# Side-chain preferences of an antibody against RadC

The binder covers a loop-rich surface of the Bacillota DNA repair protein RadC, with parts of helices and strands adding to a mix of charged and hydrophobic side chains.

Target sequence: MQNIDIVKVVMVREESLKTERFAIRSSRDADFVARRYLEGADREHFIVMMLDTKRVVNAIHTASIGSLDATIVHPREVYKAAILANASAIICAHNHPSGDHRPSEEDRQVTKRLVEAGLILGIDMLDHLVIGESDYTSLRSEGYM

Starting antibody Fv: VH: QVQLQESGPGLVKPSETLSLTCTVSGFSVSDNQNHWVRQAPGKGLEWLGVIYYLRVTDYNTPFTSRLTISVDTSKNQFSLKLSSVTAADTAVYYCARAEPNANWHWGQGTLVTVSS VL: EIVLTQSPDFQSVTPKEKVTITCRASQSVRKNLHWYQQKPDQSPKLLIKHASELLSGIPSRFSGSGSGTDFTLTINSLEAEDAATYYCQQTRSFILTFGQGTKLEIK

Predicted starting complex, target first:
């Protein structure tokens, strides 16, 4: 005799980030939001900013804490939140503990996988930011996506 | 070695749709960014828009209602359609690709004249 | 929209002299500012990326500087083949823009 659980799937608000409501029109806009969310972080965080059809960020989720790794930052973990938030698009960001904002080869590989997954899911990945101490690098602006 | 070649009609009548194709060789059209830029006679460069990974697009604001950029992976091409053209759309049209480390490659350009 | 304003629009220059072209952005583009050279009936040619990084094959008389909103392209000893129109381009925004151009002619 086996129990088969009947489940409900919901998104729960953990807390809120107070900021001005505006459309993301550039990597600078995305950095502003991501940097506010990451304020005080003492280790690497990989985050997902979930955008509506007007490119306004409506939700942010931390998909991973710790060293960036392809097995840890997997498309299913990133897009699970985006699907539940009914996102039209996402922008991903992560910080380096060193404050360096140069993308690694692993950052580029994760980005490629996430873009491909977004194409299948119909949730566009618009950019990926590597956030340093006072600046950031956009993989989109650098032609890596 | 990336090579880009624009093709399409050199003459388009007002109110019709301008349609151009860029053939990419050396790299897959589905990688990186595919851009269209134009230059009216005697004028500066005007960025029109971009498509990457088949369907993610951004268009310059004046063109959002008239411009469509698309990709054909089977022919390794990307295309521009600009509807409802006027004489103001007469220009040399360039295709370009933005590749890793901000490396840009350009086609040779093709003149499109909008005239009755 | 990030507007790029170049100065001057036009300059007639004696060979061997130093030429300075400026580009001002309406908001910070940090180092995402690139310089192109375009000769008549030719495609634009990338000279400098990331404000100051000279591309391979470009003569060392060309240099770039700046960050944020104020950028400069310098040609230290102008040669006849440098007669062209020069454009700055920003790639910081999802909507890319070019400056209006600076035409250099030889006296």
């Amino acid at each position: 005799m086996q129990n088969i659980d009947i489940v409900k799937v919901v998104m729960v608000r953990e807390e809120s980030l107070k900021t001005e409501r505006f459309a993301i029109r550039s990597s600078r806009d995305a950095d502003f939001v991501a940097r506010r969310y990451l304020e005080g972080a003492d280790r690497e965080h990989f985050i997902v900013m979930m955008l509506d059809t007007k490119r306004v960020v409506n939700a942010i989720h931390t998909a991973s804490i710790g060293s960036l790794d392809a097995t840890i930052v997997h498309p299913r973990e990133v897009y699970k939140a985006a699907i539940l938030a009914n996102a039209s698009a996402i922008i991903c960001a992560h910080n380096h503990p060193s404050g360096d904002h140069r993308p690694s080869e692993e950052d580029r590989q994760v980005t490629k996988r996430l873009v491909e997954a977004g194409l299948i899911l119909g949730i566009d990945m618009l950019d990926h930011l590597v956030i340093g101490e006072s600046d950031y690098t956009s993989l989109r602006s650098e032609g890596y996506m | 070695q990336v090579q880009l070649q624009e093709s399409g009609p050199g003459l388009v009548k007002p109110s019709e749709t301008l349609s151009l194709t860029c053939t990419v060789s050396g790299f897959s059209v589905s990688d990186n960014q595919n851009h269209w830029v134009r230059q009216a006679p005697g004028k500066g460069l005007e960025w029109l828009g971009v498509i990457y990974y088949l369907r993610v697009t951004d268009y310059n604001t004046p063109f959002t209602s008239r411009l469509t950029i698309s990709v054909d992976t089977s022919k390794n091409q990307f295309s521009l359609k600009l509807s409802s053209v006027t004489a103001a759309d007469t220009a040399v049209y360039y295709c370009a690709r933005a590749e890793p480390n901000a490396n840009w490659h350009w086609g040779q350009g093709t003149l499109v004249t909008v005239s009755s | 929209e990030i507007v790029l304003t170049q100065s001057p629009d036009f300059q007639s220059v004696t060979p061997k002299e130093k030429v300075t072209i400026t580009c001002r952005a309406s908001q910070s583009v940090r180092k995402n500012l690139h310089w192109y050279q375009q000769k008549p009936d030719q495609s634009p040619k990338l000279l400098i990326k990331h404000a100051s990084e000279l591309l391979s094959g470009i003569p060392s008389r060309f240099s770039g500087s700046g960050s944020g909103t104020d950028f400069t392209l310098t040609i230290n000893s102008l040669e006849a083949e440098d007669a062209a129109t020069y454009y700055c381009q920003q790639t910081r925004s999802f909507i890319l823009t070019f400056g209006q151009g600076t035409k250099l002619e030889i006296k």

Everything said here about binding, structures and outcomes alike, is computed rather than measured. Residues are numbered sequentially along each chain, not by an antibody scheme. Each mutant is compared with the working design, the best version so far.

Mutant 1. Light serine 93 to aspartate has a favorable predicted effect on binding. Both residues only graze target Arg25 and Ser26, so direct contacts do not explain the gain, although a negative charge may suit the nearby arginine. The change enters the working design.

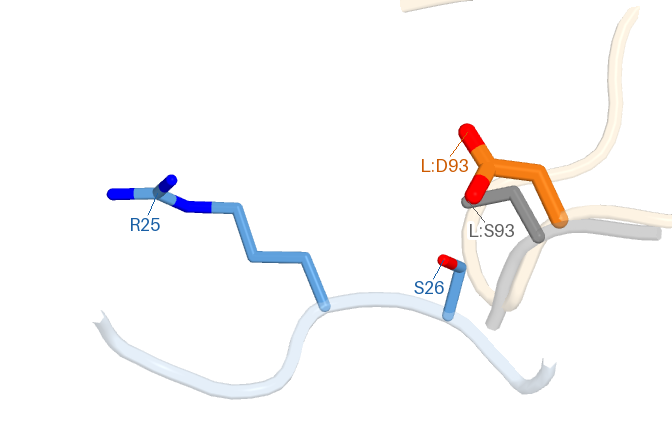
Light serine 93 to aspartate beside target Arg25 and Ser26, with the old side chain gray, the new one orange and target residues blue. Dashes in these pictures mark polar contacts in a single prediction; the discussion ignores those that don't recur across predictions.

Mutant 2. Here light phenylalanine 94 to aspartate is examined, and predicted binding is greatly diminished. The ring lies against target Arg25, Ser26, Ser27, Asp127 and Arg140. Aspartate keeps only Ser26 and Arg140, and heavy Tyr52 and heavy Arg55 lose some hydrogen bonding to the target backbone. A new salt bridge to target Arg140 apparently cannot replace broad aromatic packing. Phenylalanine stays.

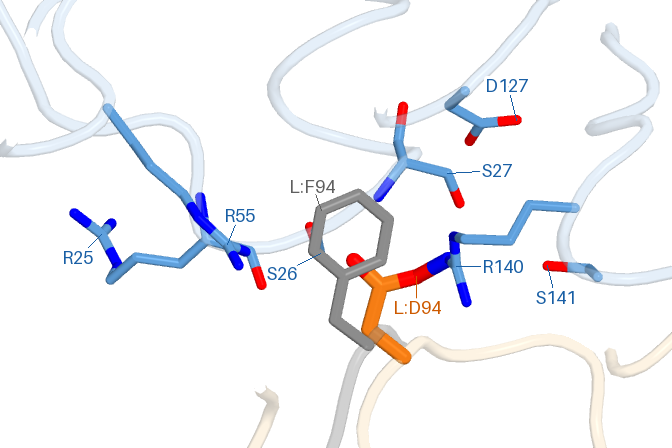
Light phenylalanine 94 to aspartate, with target Arg25, Ser26, Asp127 and Arg140.

Mutant 3. For heavy glutamate 99 to tyrosine with light phenylalanine 94 to glutamine, the prediction is sharply reduced binding. Heavy position 99 merely brushes target Glu142 and Gly143 either way, while glutamine loses the ring's contacts with target Ser27 and Asp127. The missing ring is a plausible cause, but the changes are not separated. Neither is kept.

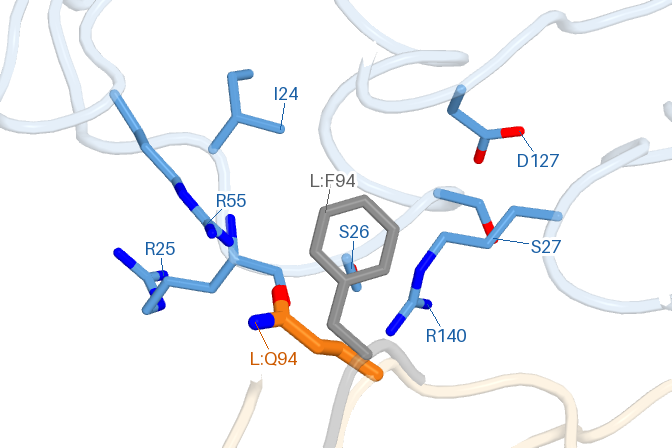
Light phenylalanine 94 to glutamine, with target Arg25, Ser26, Ser27, Asp127 and Arg140.

Mutant 4. The modelled outcome of heavy arginine 55 to glycine is a loss in binding. Arginine forms a salt bridge with target Asp124, rests on Leu119 and hydrogen-bonds to the Gly118 backbone. Glycine scarcely reaches target Leu119, so the long, charged side chain seems useful and is retained.

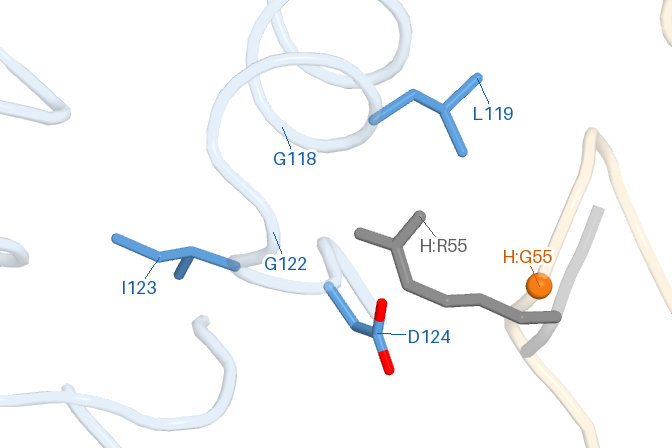
Heavy arginine 55 to glycine, with target Gly118, Leu119 and Asp124.

Mutant 5. Against the working design, heavy aspartate 58 to serine with light phenylalanine 94 to tyrosine is expected to bind about equally well. Serine trades salt bridges with target Arg55 and Arg140 for a hydrogen bond to the latter. Tyrosine preserves the ring's packing and adds a hydrogen bond to target Asp127. Gains and losses may cancel, and neither change is adopted.

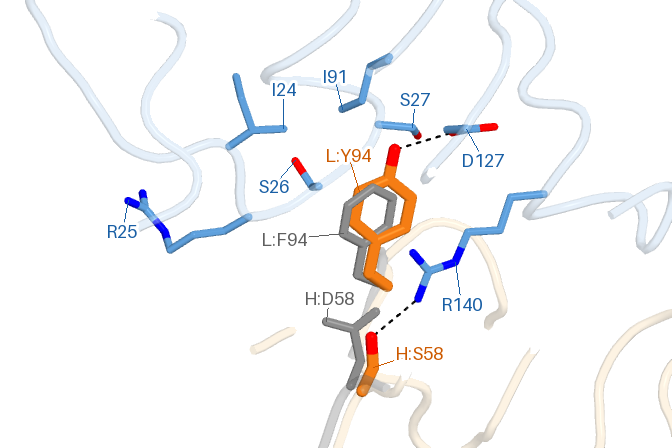
Light phenylalanine 94 to tyrosine and heavy aspartate 58 to serine, with target Arg25, Ser26, Asp127 and Arg140.

Mutant 6. Heavy tyrosine 52 to glutamate with heavy tyrosine 53 to histidine is roughly neutral for predicted binding. Glutamate forms a salt bridge with target Arg140 but gives up tyrosine's packing and its hydrogen bonds to the target backbone at Met125 and Leu126. Histidine still touches target Val115 and Met145 and adds Leu119. The new contacts may offset those lost, and the working design stands.

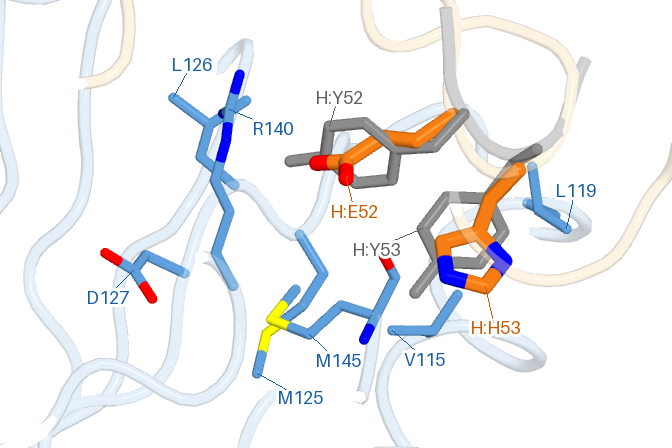
Heavy tyrosine 52 to glutamate and tyrosine 53 to histidine, with target Val115, Leu119, Arg140 and Met145.

Mutant 7. Here heavy valine 56 to tyrosine is paired with light aspartate 93 to histidine, and computed binding falls steeply. Valine contacts target Asp124, whereas tyrosine also reaches Leu119 and Met125 and hydrogen-bonds to the target backbone. Histidine settles against target Ser26, while heavy Thr57 loses its backbone hydrogen bond to target Arg55. The added contacts do not explain the drop, which might reflect the bulkier ring or the lost negative charge. Both changes are dropped.

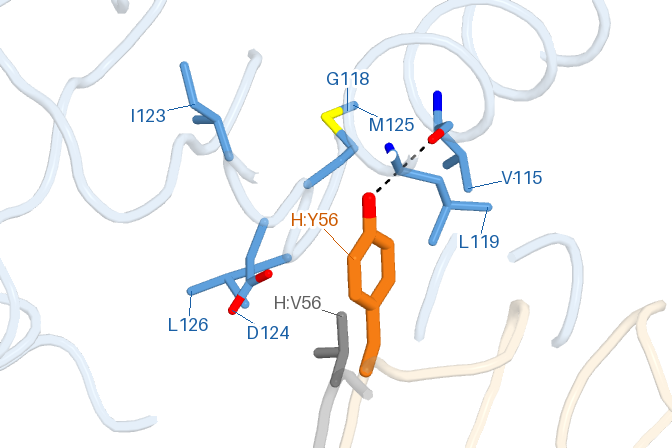
Heavy valine 56 to tyrosine, with target Val115, Leu119, Asp124 and Met125.

Mutant 8. For heavy glutamine 33 to threonine with light serine 28 to aspartate, the prediction is reduced binding. Glutamine hydrogen-bonds to the target backbone at Arg140 and Met145, which threonine seems too short to do. Heavy Ala102 also loses its backbone bond to target Glu142. The aspartate only skims target Arg28, where serine had no steady contact. The heavy change is the likelier cause, though not isolated, and neither is kept.

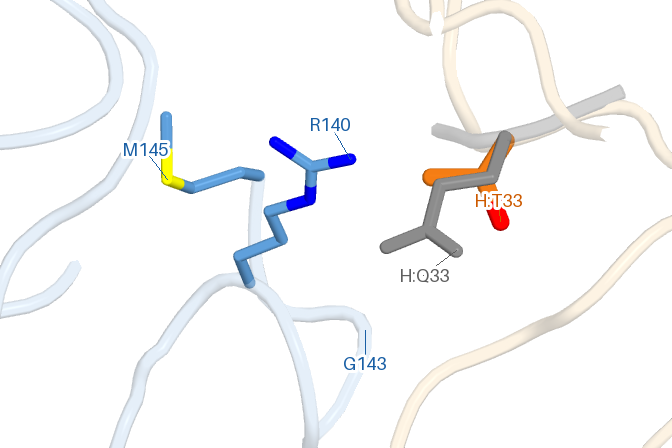
Heavy glutamine 33 to threonine, with target Arg140, Gly143 and Met145.

Mutant 9. The modelled outcome of heavy tyrosine 53 to methionine is essentially unchanged binding. Tyrosine touches target Val115 and Met145, while methionine touches Val115 and Leu119. This hydrophobic patch apparently does not require a ring. The working design stays as it is.

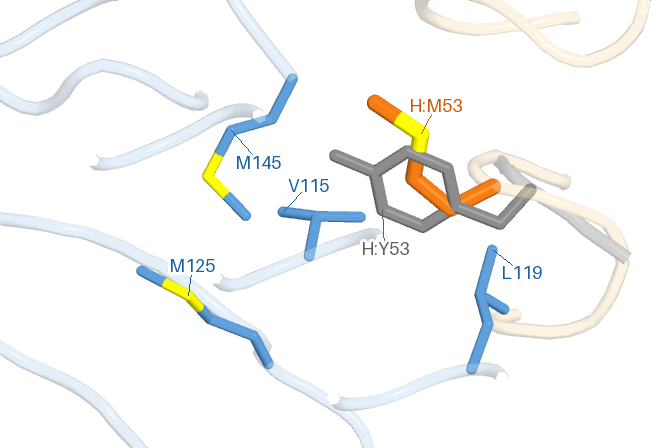
Heavy tyrosine 53 to methionine, with target Val115, Leu119 and Met145.

Mutant 10. Against the working design, light arginine 30 to serine is predicted to give the stronger binder. Arginine's packing and salt bridge with target Asp135 give way to a hydrogen bond, and the backbone of light Arg92 gains a hydrogen bond to target Ser141. A small side chain may let the neighboring loop seat better. Serine is carried forward.

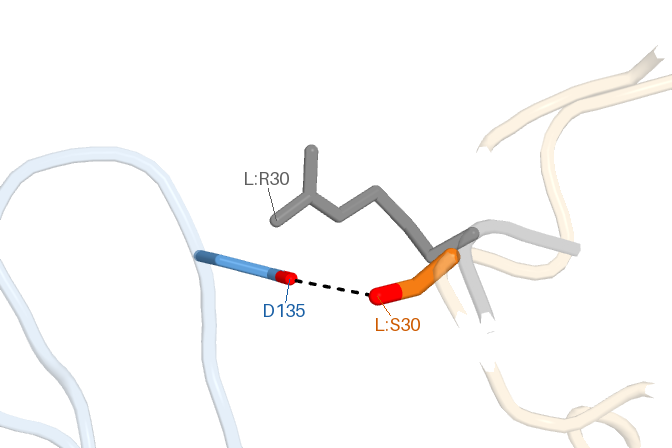
Light arginine 30 to serine, with target Asp135.

Mutant 11. Light arginine 92 to glutamine has an unfavorable predicted effect on binding. Glutamine still hydrogen-bonds to target Tyr136, but loses the packing on that ring, the salt bridge to target Asp135 and the backbone bond to target Ser141. Light Asn32 also releases target Glu142. Arginine's charge and reach probably both matter, and it stays.

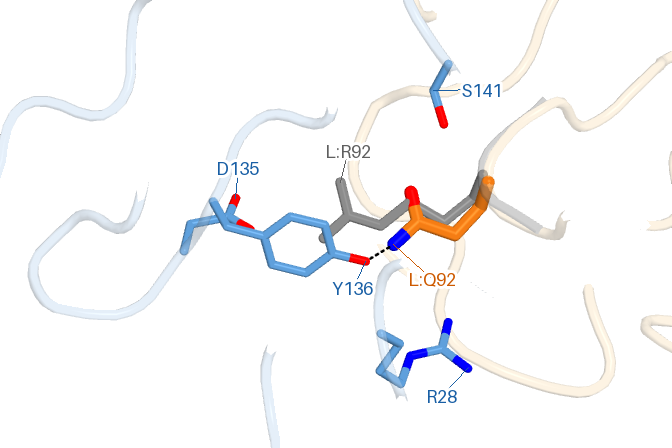
Light arginine 92 to glutamine, with target Asp135, Tyr136 and Ser141.

Mutant 12. Here light serine 30 to lysine is examined, and predicted binding is diminished. Lysine leans on target Asp135 without serine's hydrogen bond, and the bond between light Arg92 and target Ser141 disappears. With arginine also ranking below serine, this position seems to prefer a short polar residue to a long positive one. Serine remains.

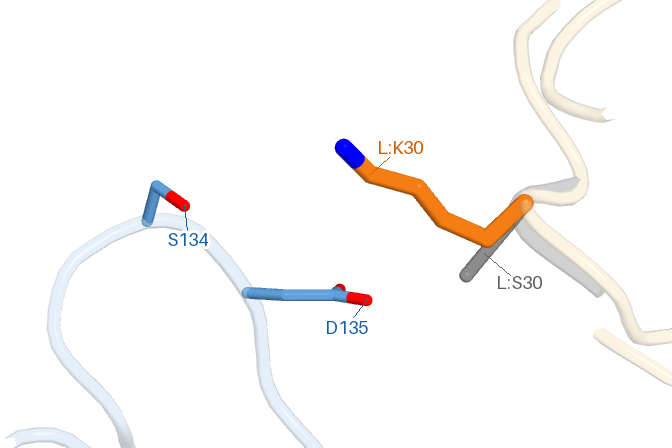
Light serine 30 to lysine, with target Ser134 and Asp135.

Mutant 13. For heavy tyrosine 52 to phenylalanine with heavy proline 100 to glycine, the prediction is about the same binding. Phenylalanine loses the hydrogen bond to target Arg140 but still lies against it and adds Met145. Glycine exchanges proline's packing on target Tyr144 for a backbone hydrogen bond to Gly143. These look like even trades, and neither is adopted.

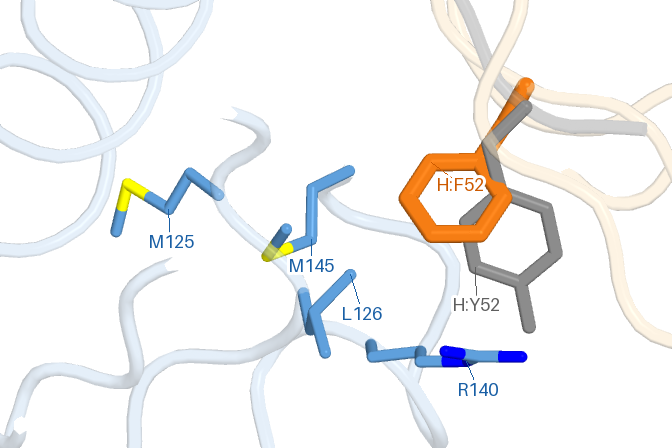
Heavy tyrosine 52 to phenylalanine, with target Arg140 and Met145.

Mutant 14. The computed outcome of heavy arginine 55 to glycine with light phenylalanine 94 to glutamate is a loss in binding. Glycine gives up target Gly118, Leu119 and Asp124. Glutamate gains a salt bridge to target Arg140 and hydrogen bonds to Ser27, but loses the ring's contact with Arg25 and puts negative charge beside Asp127. Glycine alone is unfavorable in mutant 4, so glutamate's share is uncertain. Neither is kept.

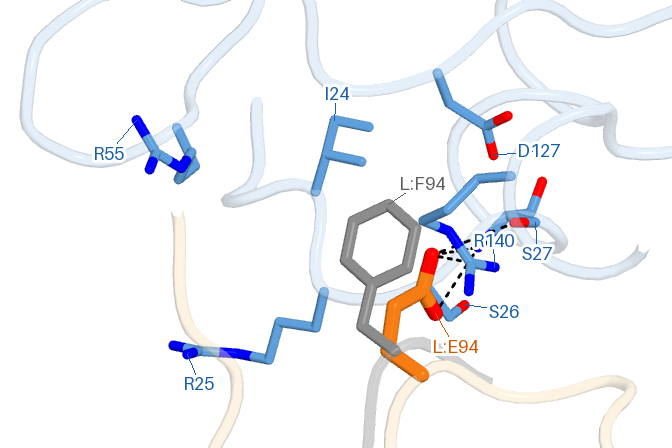
Light phenylalanine 94 to glutamate, with target Arg25, Ser27, Asp127 and Arg140.

Mutant 15. Against the working design, heavy tyrosine 52 to isoleucine with heavy tyrosine 53 to asparagine is expected to give the stronger binder. Isoleucine rests on target Arg140 without tyrosine's hydrogen bond, and asparagine keeps target Val115 while losing Leu119 and Met145. Heavy Val56 gains contact with target Leu126, but it also does so in neutral mutant 6, so the contacts leave the gain largely unexplained. Both changes are carried forward.

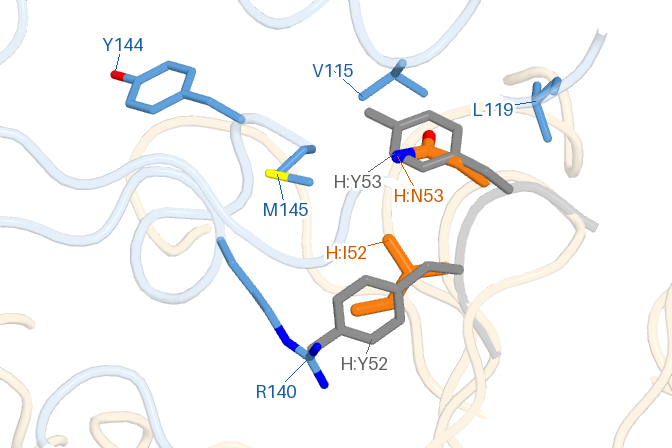
Heavy tyrosine 52 to isoleucine and tyrosine 53 to asparagine, with target Val115, Leu119, Arg140 and Met145.

Mutant 15 is the best design overall, combining light Ser30 and Asp93 with heavy Ile52 and Asn53. It is predicted to bind far better than the start. Its interface is modelled with confidence, and light Asp93 now forms a salt bridge with target Arg28.

Final sequence: VH: QVQLQESGPGLVKPSETLSLTCTVSGFSVSDNQNHWVRQAPGKGLEWLGVIINLRVTDYNTPFTSRLTISVDTSKNQFSLKLSSVTAADTAVYYCARAEPNANWHWGQGTLVTVSS VL: EIVLTQSPDFQSVTPKEKVTITCRASQSVSKNLHWYQQKPDQSPKLLIKHASELLSGIPSRFSGSGSGTDFTLTINSLEAEDAATYYCQQTRDFILTFGQGTKLEIK

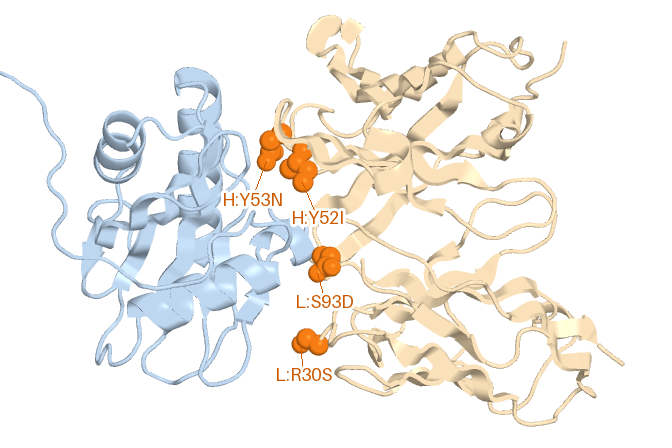
The final complex, with the target pale blue, the binder pale orange and side chains that differ from the start as orange spheres.

For this target, the predictions favor an aromatic ring at light 94 against target Arg25, Ser26, Asp127 and Arg140. Near target Asp135 they favor arginine at light 92 and a small polar residue at light 30, while aspartate suits light 93. On the heavy chain they favor arginine over glycine at 55, beside target Leu119, and probably glutamine at 33 to reach the target backbone. Heavy 52 and 53 tolerate varied chemistry, with isoleucine and asparagine the best pair tried. Heavy Asp58 pairs with target Arg55 and Arg140, though it may be replaceable, and the backbone of heavy 101 and 102 holds target Glu142.

The predictions argue against replacing the light 94 ring with an acid, placing a long positive side chain at light 30, or swapping light Arg92 for glutamine. Tyrosine at heavy 56 together with histidine at light 93 is also disfavored, despite the extra contacts it makes.